Antibody Fv variants against Serratia YmgB/AriR

The target is the biofilm development protein YmgB/AriR from Serratia.

Target sequence: MIDYSLYGLDNKDVELYREQIYNLVGKSVVQVLSSSKPITKQNILAYLIKEVERQPEDYCQKLHRAAIEVIGVSGR

Starting Fv, numbered sequentially along each chain: VH: QVQLQESGPGLVKPSQTLSLTCSFSGFSLTDLLVGVGWIRQPSGKGLEWLAHILGTKSIYYNPSLKSRLTISKDTSKNQVSLKITSVTAADTAVYFCAHMTFLPSGERYWGQGTLVTVSS VL: DIQMTQSTSSLSASVGDRVTITCRASQSVSNRLNWYQQKPGKAVKLLIYFASYLQSGVPSRFSGSGSGTDYTLTISSLQQEDFATYFCQQGRRLPWTFGQGTKLEIK

Predicted structure:
Amino acid sequence: MIDYSLYGLDNKDVELYREQIYNLVGKSVVQVLSSSKPITKQNILAYLIKEVERQPEDYCQKLHRAAIEVIGVSGR
Amino acid sequence: QVQLQESGPGLVKPSQTLSLTCSFSGFSLTDLLVGVGWIRQPSGKGLEWLAHILGTKSIYYNPSLKSRLTISKDTSKNQVSLKITSVTAADTAVYFCAHMTFLPSGERYWGQGTLVTVSS
Amino acid sequence: DIQMTQSTSSLSASVGDRVTITCRASQSVSNRLNWYQQKPGKAVKLLIYFASYLQSGVPSRFSGSGSGTDYTLTISSLQQEDFATYFCQQGRRLPWTFGQGTKLEIK
């Protein structure tokens, strides 16, 4: 279970964040494929970590950091 | 327990390349959520982040020094290396390596540092 | 680049004092702000992460507060072992940047 408060997000809104995180992950899959790279946990995380630096707004950066945890701990 | 130790030449002449190695234990760069970074501190001055390399193999450099820096890893040896080309007296500092993580609750550990002096 | 400023470079205090060290960022760092303790010849020690969370093994007399651009480290009752240099560091955007440090000395 992700503690969204560690990202500065309200744990009451988990369902909203989950939907937005899934959308970010879907976007990352498209971007990794567009780069002629295989879909792997490593390549998805590399994309998301790079995208954190590009986020101009705090909310978007917080969602990207939460997405990194979702993908990074999956399958553990 | 995470431990990191820096090793370096101690003394380097101006215009030469400074090479540093960070040897670590208690984690591995096979973990995609971790990385190792380099930070330096000139005598009596503040800390300056130089570079880090991640388990994803992504590399990041401080833009102010990017043209002179090369970071690399040897995952099987649990080592990360940093090279700084064309050194000057301004590169005299204590150099630290540090463990980093992308989780907010993750641990952050530093080595003890190694002094490198550029003699001019 | 986000500049981090610790306006006080040196503080003198006595054991038992309440000490406050401040750090200001040139733009919001959204609580991605760490505090570190540095003593000569020793590894840098993380005290506080995400502005206000106490690192495991750090005494409860240390606390962090603040938001946006303004952050504070507080030592509620200074101990002999707390004489050291303290740095803030932002982790919001690369390059990571540090405050200049505040050296805490015995009065």

All structures and binding changes described here are computational predictions, not experimental observations.

Step 1. If heavy-chain L32I and light-chain F50Y and R92Y are made, binding is likely to be far poorer. In the parent sequence, light-chain Arg92 forms a salt bridge with target Asp58 and hydrogen bonds with target Gln61. Tyrosine lacks the charge for that bridge, a plausible cost, but the variant has no reliable pose and the mutations cannot be separated.

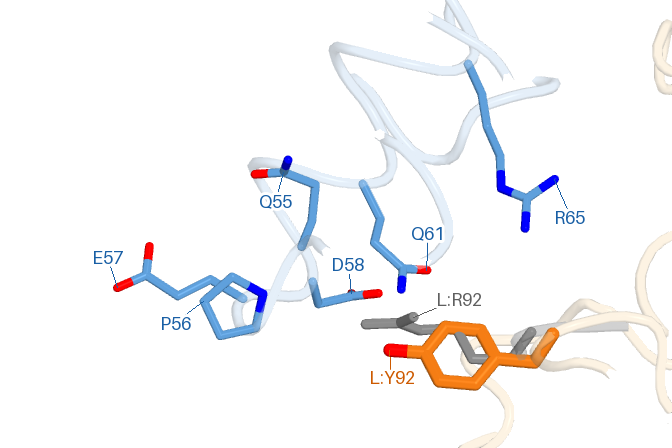
Light-chain R92Y near target Asp58 and Gln61, with the old side chain gray, the new one orange and target residues blue. Each close-up shows one of several predicted models, with close polar atoms joined by dashes; the discussion ignores those that don't recur across predictions.

Step 2. The binder with heavy-chain S58F and light-chain R32K and R92Y is predicted to badly underperform the parent sequence. Its placement is uncertain. Target Asp58 again loses its charged partner, and phenylalanine may be too bulky where heavy-chain Ser58 only grazes target Ala46.

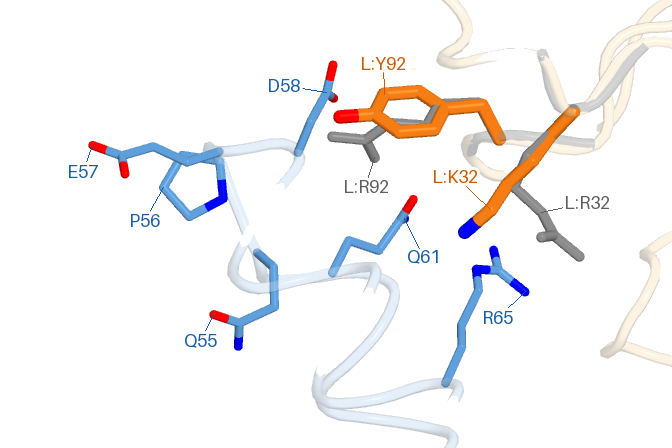
Light-chain R92Y and R32K overlaid on the parent pose, near target Asp58, Gln61 and Arg65.

Step 3. Checked in silico, heavy-chain L54K with light-chain Y53H and R92H looks like a major downgrade. No dependable complex emerges. Lysine puts a charge where heavy-chain Leu54 meets the nonpolar target Ile49, and histidine, being short and mostly neutral, probably cannot replace light-chain Arg92 opposite target Asp58.

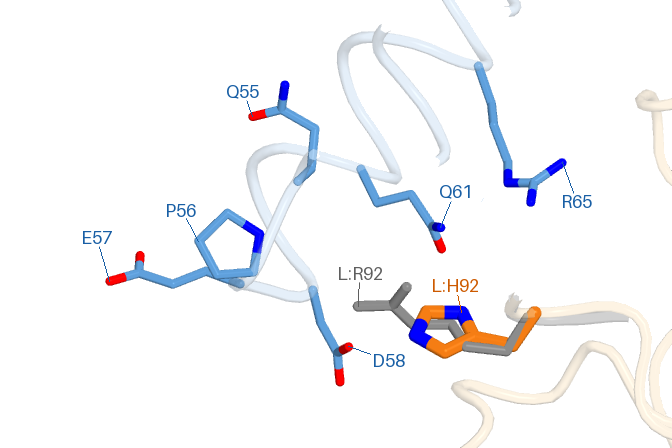
Light-chain R92H overlaid on the parent pose, near target Asp58 and Gln61.

Step 4. Heavy-chain L32I with light-chain R32Y probably makes a much worse binder, according to the model. In the parent, heavy-chain Leu32 rests against target Lys41, Gln42 and Leu45. Isoleucine branches closer to the backbone and may fit there poorly, though without a trustworthy pose the light-chain tyrosine is equally suspect.

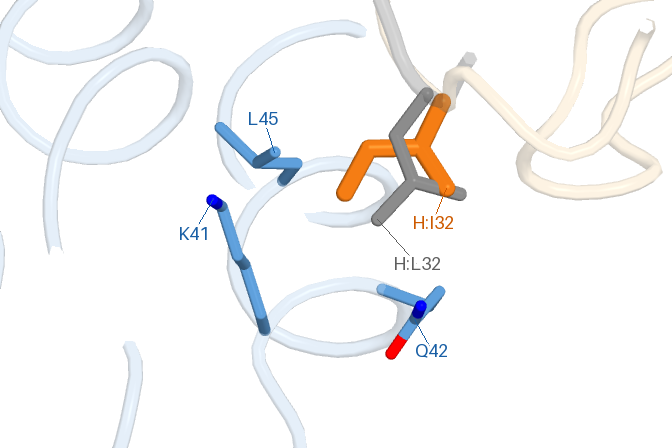
Heavy-chain L32I beside target Lys41, Gln42 and Leu45.

Step 5. With light-chain S30R, R93Q and L94N, the binder is expected to hold the target far less firmly. In the parent, light-chain Ser30 hydrogen bonds to target Asp58, light-chain Arg93 to the backbone of target Glu53 and Gln55, and light-chain Leu94 lies against that same glutamate. The variant cannot be placed reliably, perhaps because all these contacts are disturbed together.

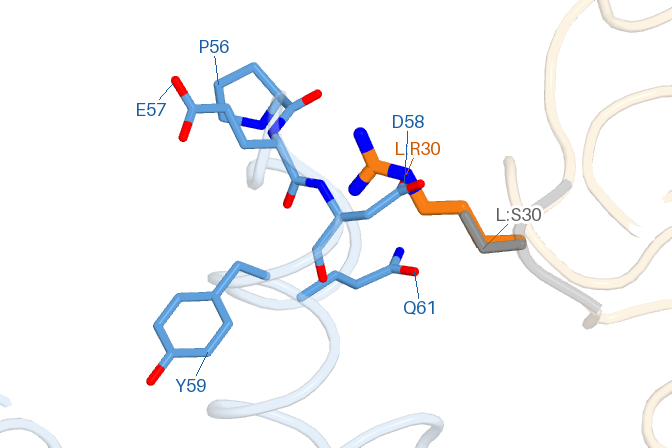
Light-chain S30R overlaid on the parent pose, near target Glu57 and Asp58.

Step 6. The change is heavy-chain L32F and T56S plus light-chain F50L, and the computed hold is much looser. Both original heavy-chain residues touch target Leu45, so enlarging one and removing a methyl group from the other may spoil a shared fit. There is no settled pose to confirm this.

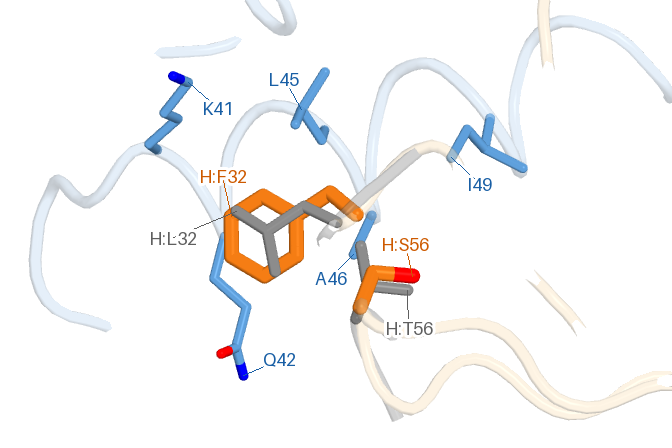
Heavy-chain L32F and T56S overlaid on the parent pose, near target Gln42, Leu45 and Ala46.

Step 7. If light-chain S30K and L94R are introduced, predicted binding is far poorer. Positive charges might seem suited to target Asp58 and Glu53, yet no clear binding mode results. The serine's short hydrogen bond or the leucine's packing may matter more than opposite charge.

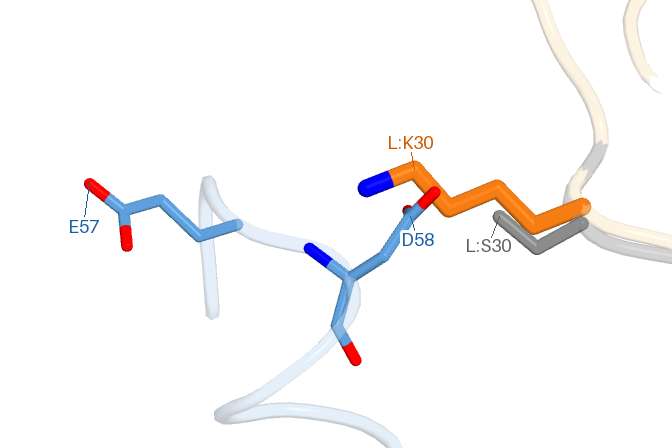
Light-chain S30K overlaid on the parent pose, near target Glu57 and Asp58.

Step 8. The binder with light-chain R32Q and F50V roughly matches the parent sequence in the model. Glutamine removes a positive charge beside target Arg65, keeps the packing there and hydrogen bonds to the backbone of target Leu6. Valine retains the phenylalanine's contact with target Leu6 but loses target Tyr7. Gains and losses may cancel, and neither mutation is kept.

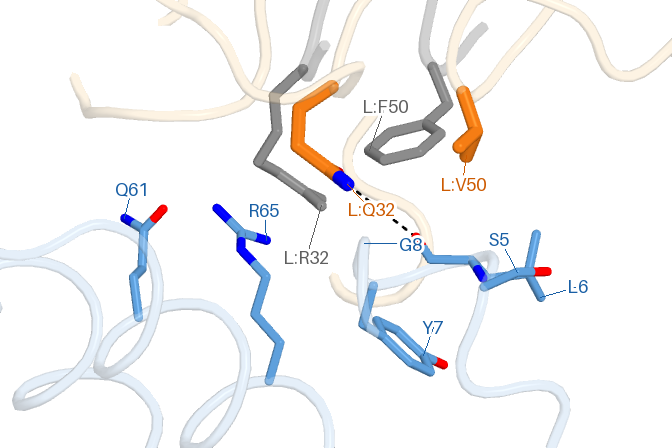
Light-chain F50V and R32Q with target Leu6, Tyr7 and Arg65.

Step 9. In silico, heavy-chain L32I and L33F with light-chain Y53R look like a severe downgrade. In the parent, heavy-chain Leu33 sits against target Leu45 and Gly72, and light-chain Tyr53 covers target Leu6. Added bulk or charge could disrupt this packing, but the pose is unresolved and L32I may also contribute.

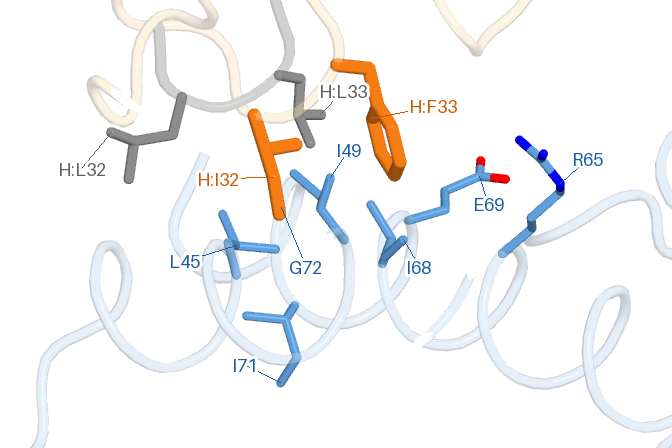
Heavy-chain L33F and L32I overlaid on the parent pose, near target Leu45, Ile68 and Gly72.

Step 10. Heavy-chain D31E with light-chain S30T and R93Y is predicted to give a much worse binder. The original residues all make polar contacts, including a salt bridge from heavy-chain Asp31 to target Arg76. Such contacts depend on geometry, so even the conservative mutations could matter, though no firm structure shows which does.

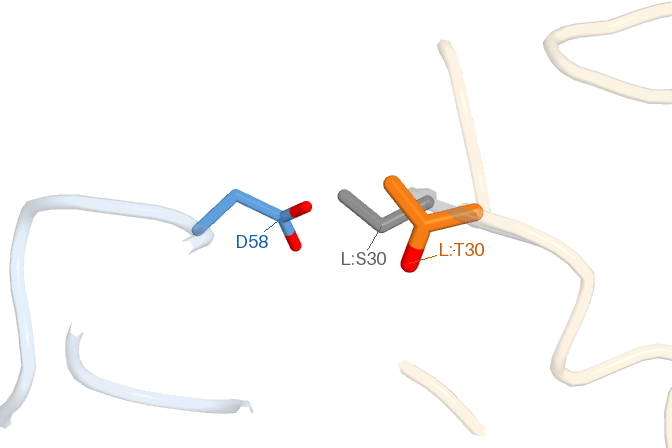
Light-chain S30T beside target Asp58.

Step 11. With heavy-chain P104K and light-chain F50Y and L94Y, the modelled binder holds the target about as firmly as before. Lysine gives up the proline's packing against target Leu6 and Tyr7, while light-chain Tyr50 adds possibly compensating hydrogen bonds to the backbone of target Leu6 and Gly8. Light-chain Tyr94 preserves the leucine's contacts with target Glu53. The parent sequence is still the starting design.

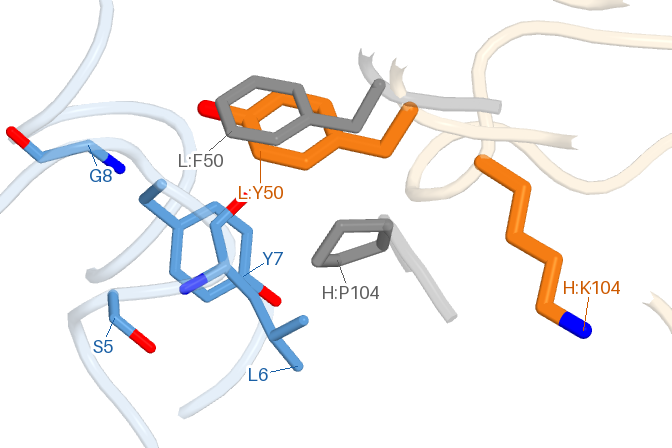
Light-chain F50Y and heavy-chain P104K with target Leu6, Tyr7 and Gly8.

Step 12. The change is heavy-chain Y60R plus light-chain G91L and L94H, and the predicted hold is far looser. In the parent, the backbone of light-chain Gly91 hydrogen bonds to target Arg65, and leucine may crowd that spot. The new arginine could also repel target Lys50. Both are inferences, as the variant finds no convincing orientation.

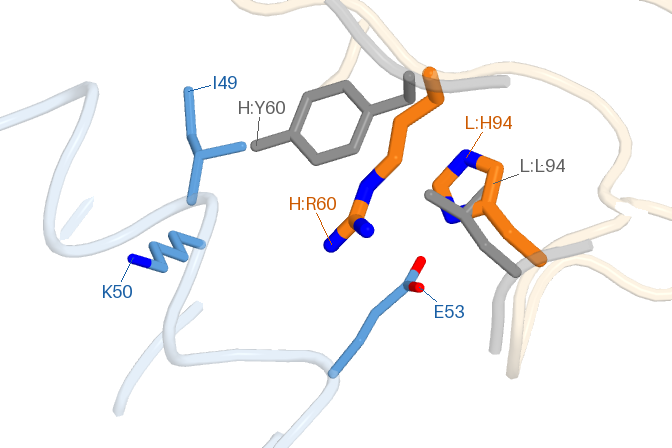
Heavy-chain Y60R and light-chain L94H with target Ile49, Lys50 and Glu53.

Step 13. If heavy-chain S58V and P104A and light-chain L94Y are made, binding is expected to be better. Where serine only brushes target Ala46, valine packs against target Ala46, Ile49 and Lys50, adding nonpolar contact along a helix. That may outweigh the loss of the proline's packing and of the salt bridge from heavy-chain Asp31 to target Arg76. The tyrosine keeps the contacts with target Glu53. All three mutations enter the parent sequence.

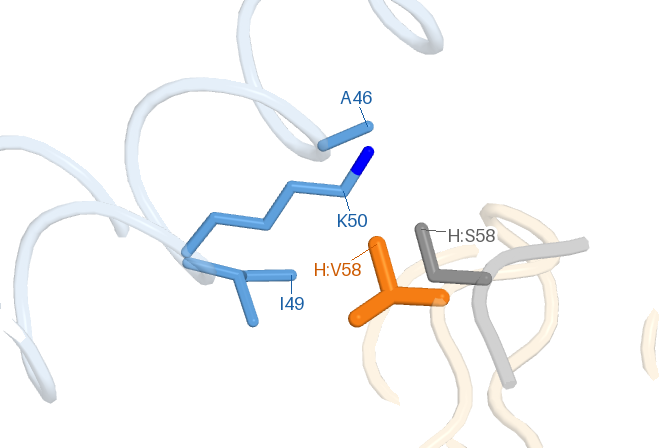
Heavy-chain S58V with target Ala46, Ile49 and Lys50.

Step 14. The binder with heavy-chain G55A and K57G and light-chain G91S is predicted to outbind the parent sequence. These positions have little target contact before or after, so direct contacts do not explain the gain. Neighbouring heavy-chain Thr56 acquires a backbone hydrogen bond to target Gln42, suggesting that its loop adjusts. All three are carried forward.

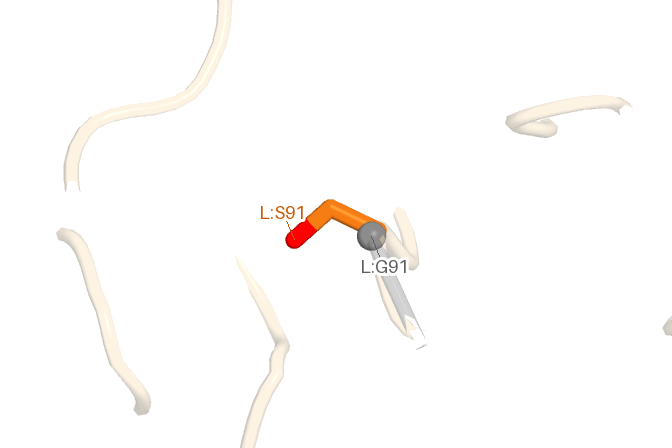
Light-chain G91S, with no target residue close enough to draw.

Step 15. Checked in silico, heavy-chain A104P with light-chain S91D looks like a large upgrade. The restored proline packs against target Leu6 and Tyr7, where alanine makes no steady contact. Light-chain Phe50 regains target Tyr7, and the salt bridge to target Arg76 returns. Light-chain Asp91 only skims target Arg65, but its charge may ease the repulsion between that residue and light-chain Arg32. Both mutations are kept, and their separate contributions are unknown.

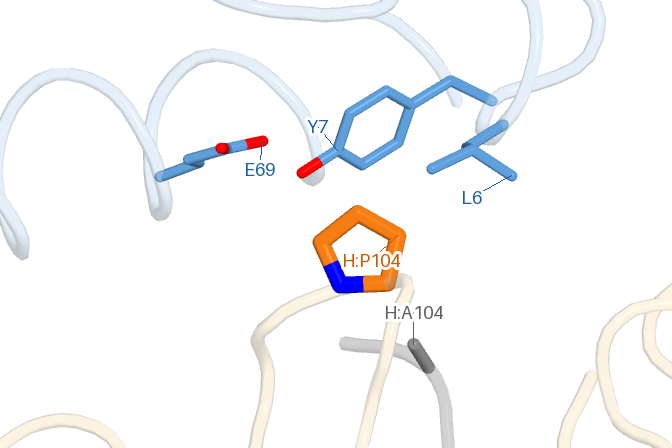
Heavy-chain A104P with target Leu6, Tyr7 and Glu69.

Step 16. Heavy-chain V58Q with light-chain Y49S is computed to make a worse binder. Glutamine hydrogen bonds to the backbone of target Ala46 and trades packing against target Lys50 for Ile49, while light-chain Arg92 loses its hydrogen bonds to target Gln61. Light-chain position 49 has no steady target contact either way, but removing its framework ring could unsettle nearby loops. Neither mutation is kept.

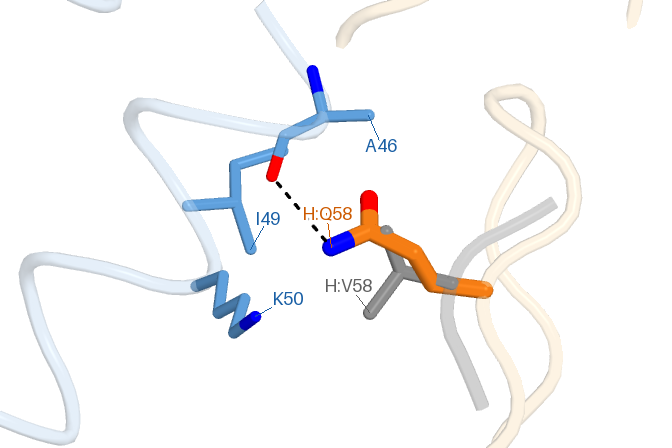
Heavy-chain V58Q with target Ala46, Ile49 and Lys50.

Step 17. With heavy-chain L32N and light-chain Y94R, the binder is predicted to hold the target much less firmly. Asparagine brings a polar group to the leucine's site on target Leu45, and arginine replaces the ring lying against target Glu53. Lost packing is a plausible cause, although the pose is uncertain. The parent sequence stands.

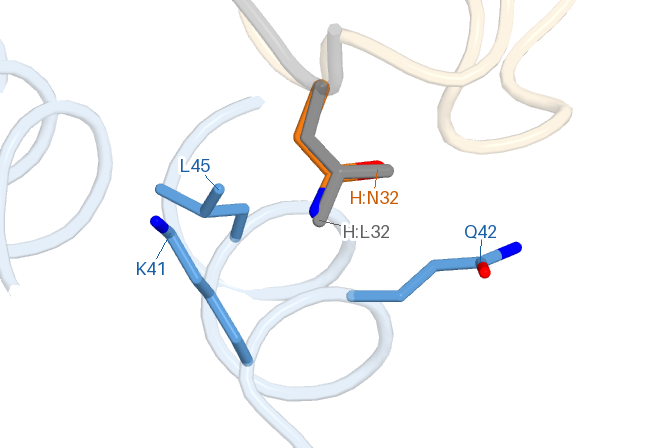
Heavy-chain L32N beside target Lys41, Gln42 and Leu45.

The best design comes from step 15 and is predicted to bind far better than the start, with a confidently modelled interface. It carries heavy-chain G55A, K57G and S58V and light-chain G91D and L94Y.

Final sequence: VH: QVQLQESGPGLVKPSQTLSLTCSFSGFSLTDLLVGVGWIRQPSGKGLEWLAHILATGVIYYNPSLKSRLTISKDTSKNQVSLKITSVTAADTAVYFCAHMTFLPSGERYWGQGTLVTVSS VL: DIQMTQSTSSLSASVGDRVTITCRASQSVSNRLNWYQQKPGKAVKLLIYFASYLQSGVPSRFSGSGSGTDYTLTISSLQQEDFATYFCQQDRRYPWTFGQGTKLEIK

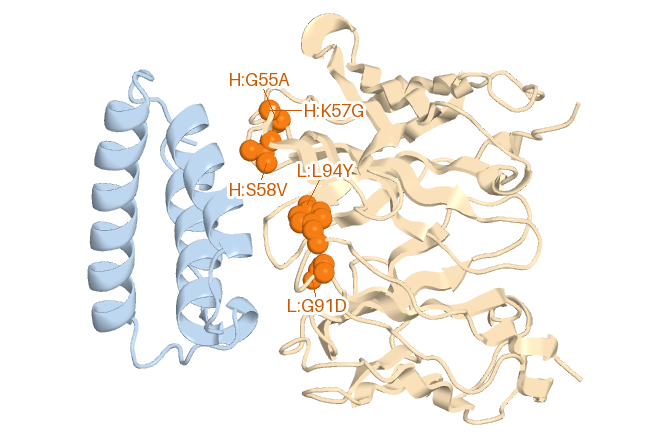
The final complex, with the target pale blue, the binder pale orange and side chains that differ from the start as orange spheres.

The predictions favor closely fitting, largely nonpolar side chains along the target helix from Lys41 to Glu53, supplied by heavy-chain Leu32, Leu54, Thr56, Val58, Tyr60 and Phe102. At target Leu6 and Tyr7 they favor the rings of heavy-chain Pro104 and light-chain Phe50 and Tyr53, although the first two can be replaced in some combinations. The favored polar contacts pair heavy-chain Asp31 with target Arg76, light-chain Ser30 and Arg92 with target Asp58, and light-chain Arg93 with the target backbone. In the light chain, position 94 accepts leucine or tyrosine, and position 91 accepts glycine, serine or, as in the best design, aspartate.

The predictions argue against replacing heavy-chain Leu32 or light-chain Ser30, Arg92 or Arg93, and against adding positive charge merely because an acidic target residue is near. Every step combines mutations, so these preferences for individual positions remain inferences.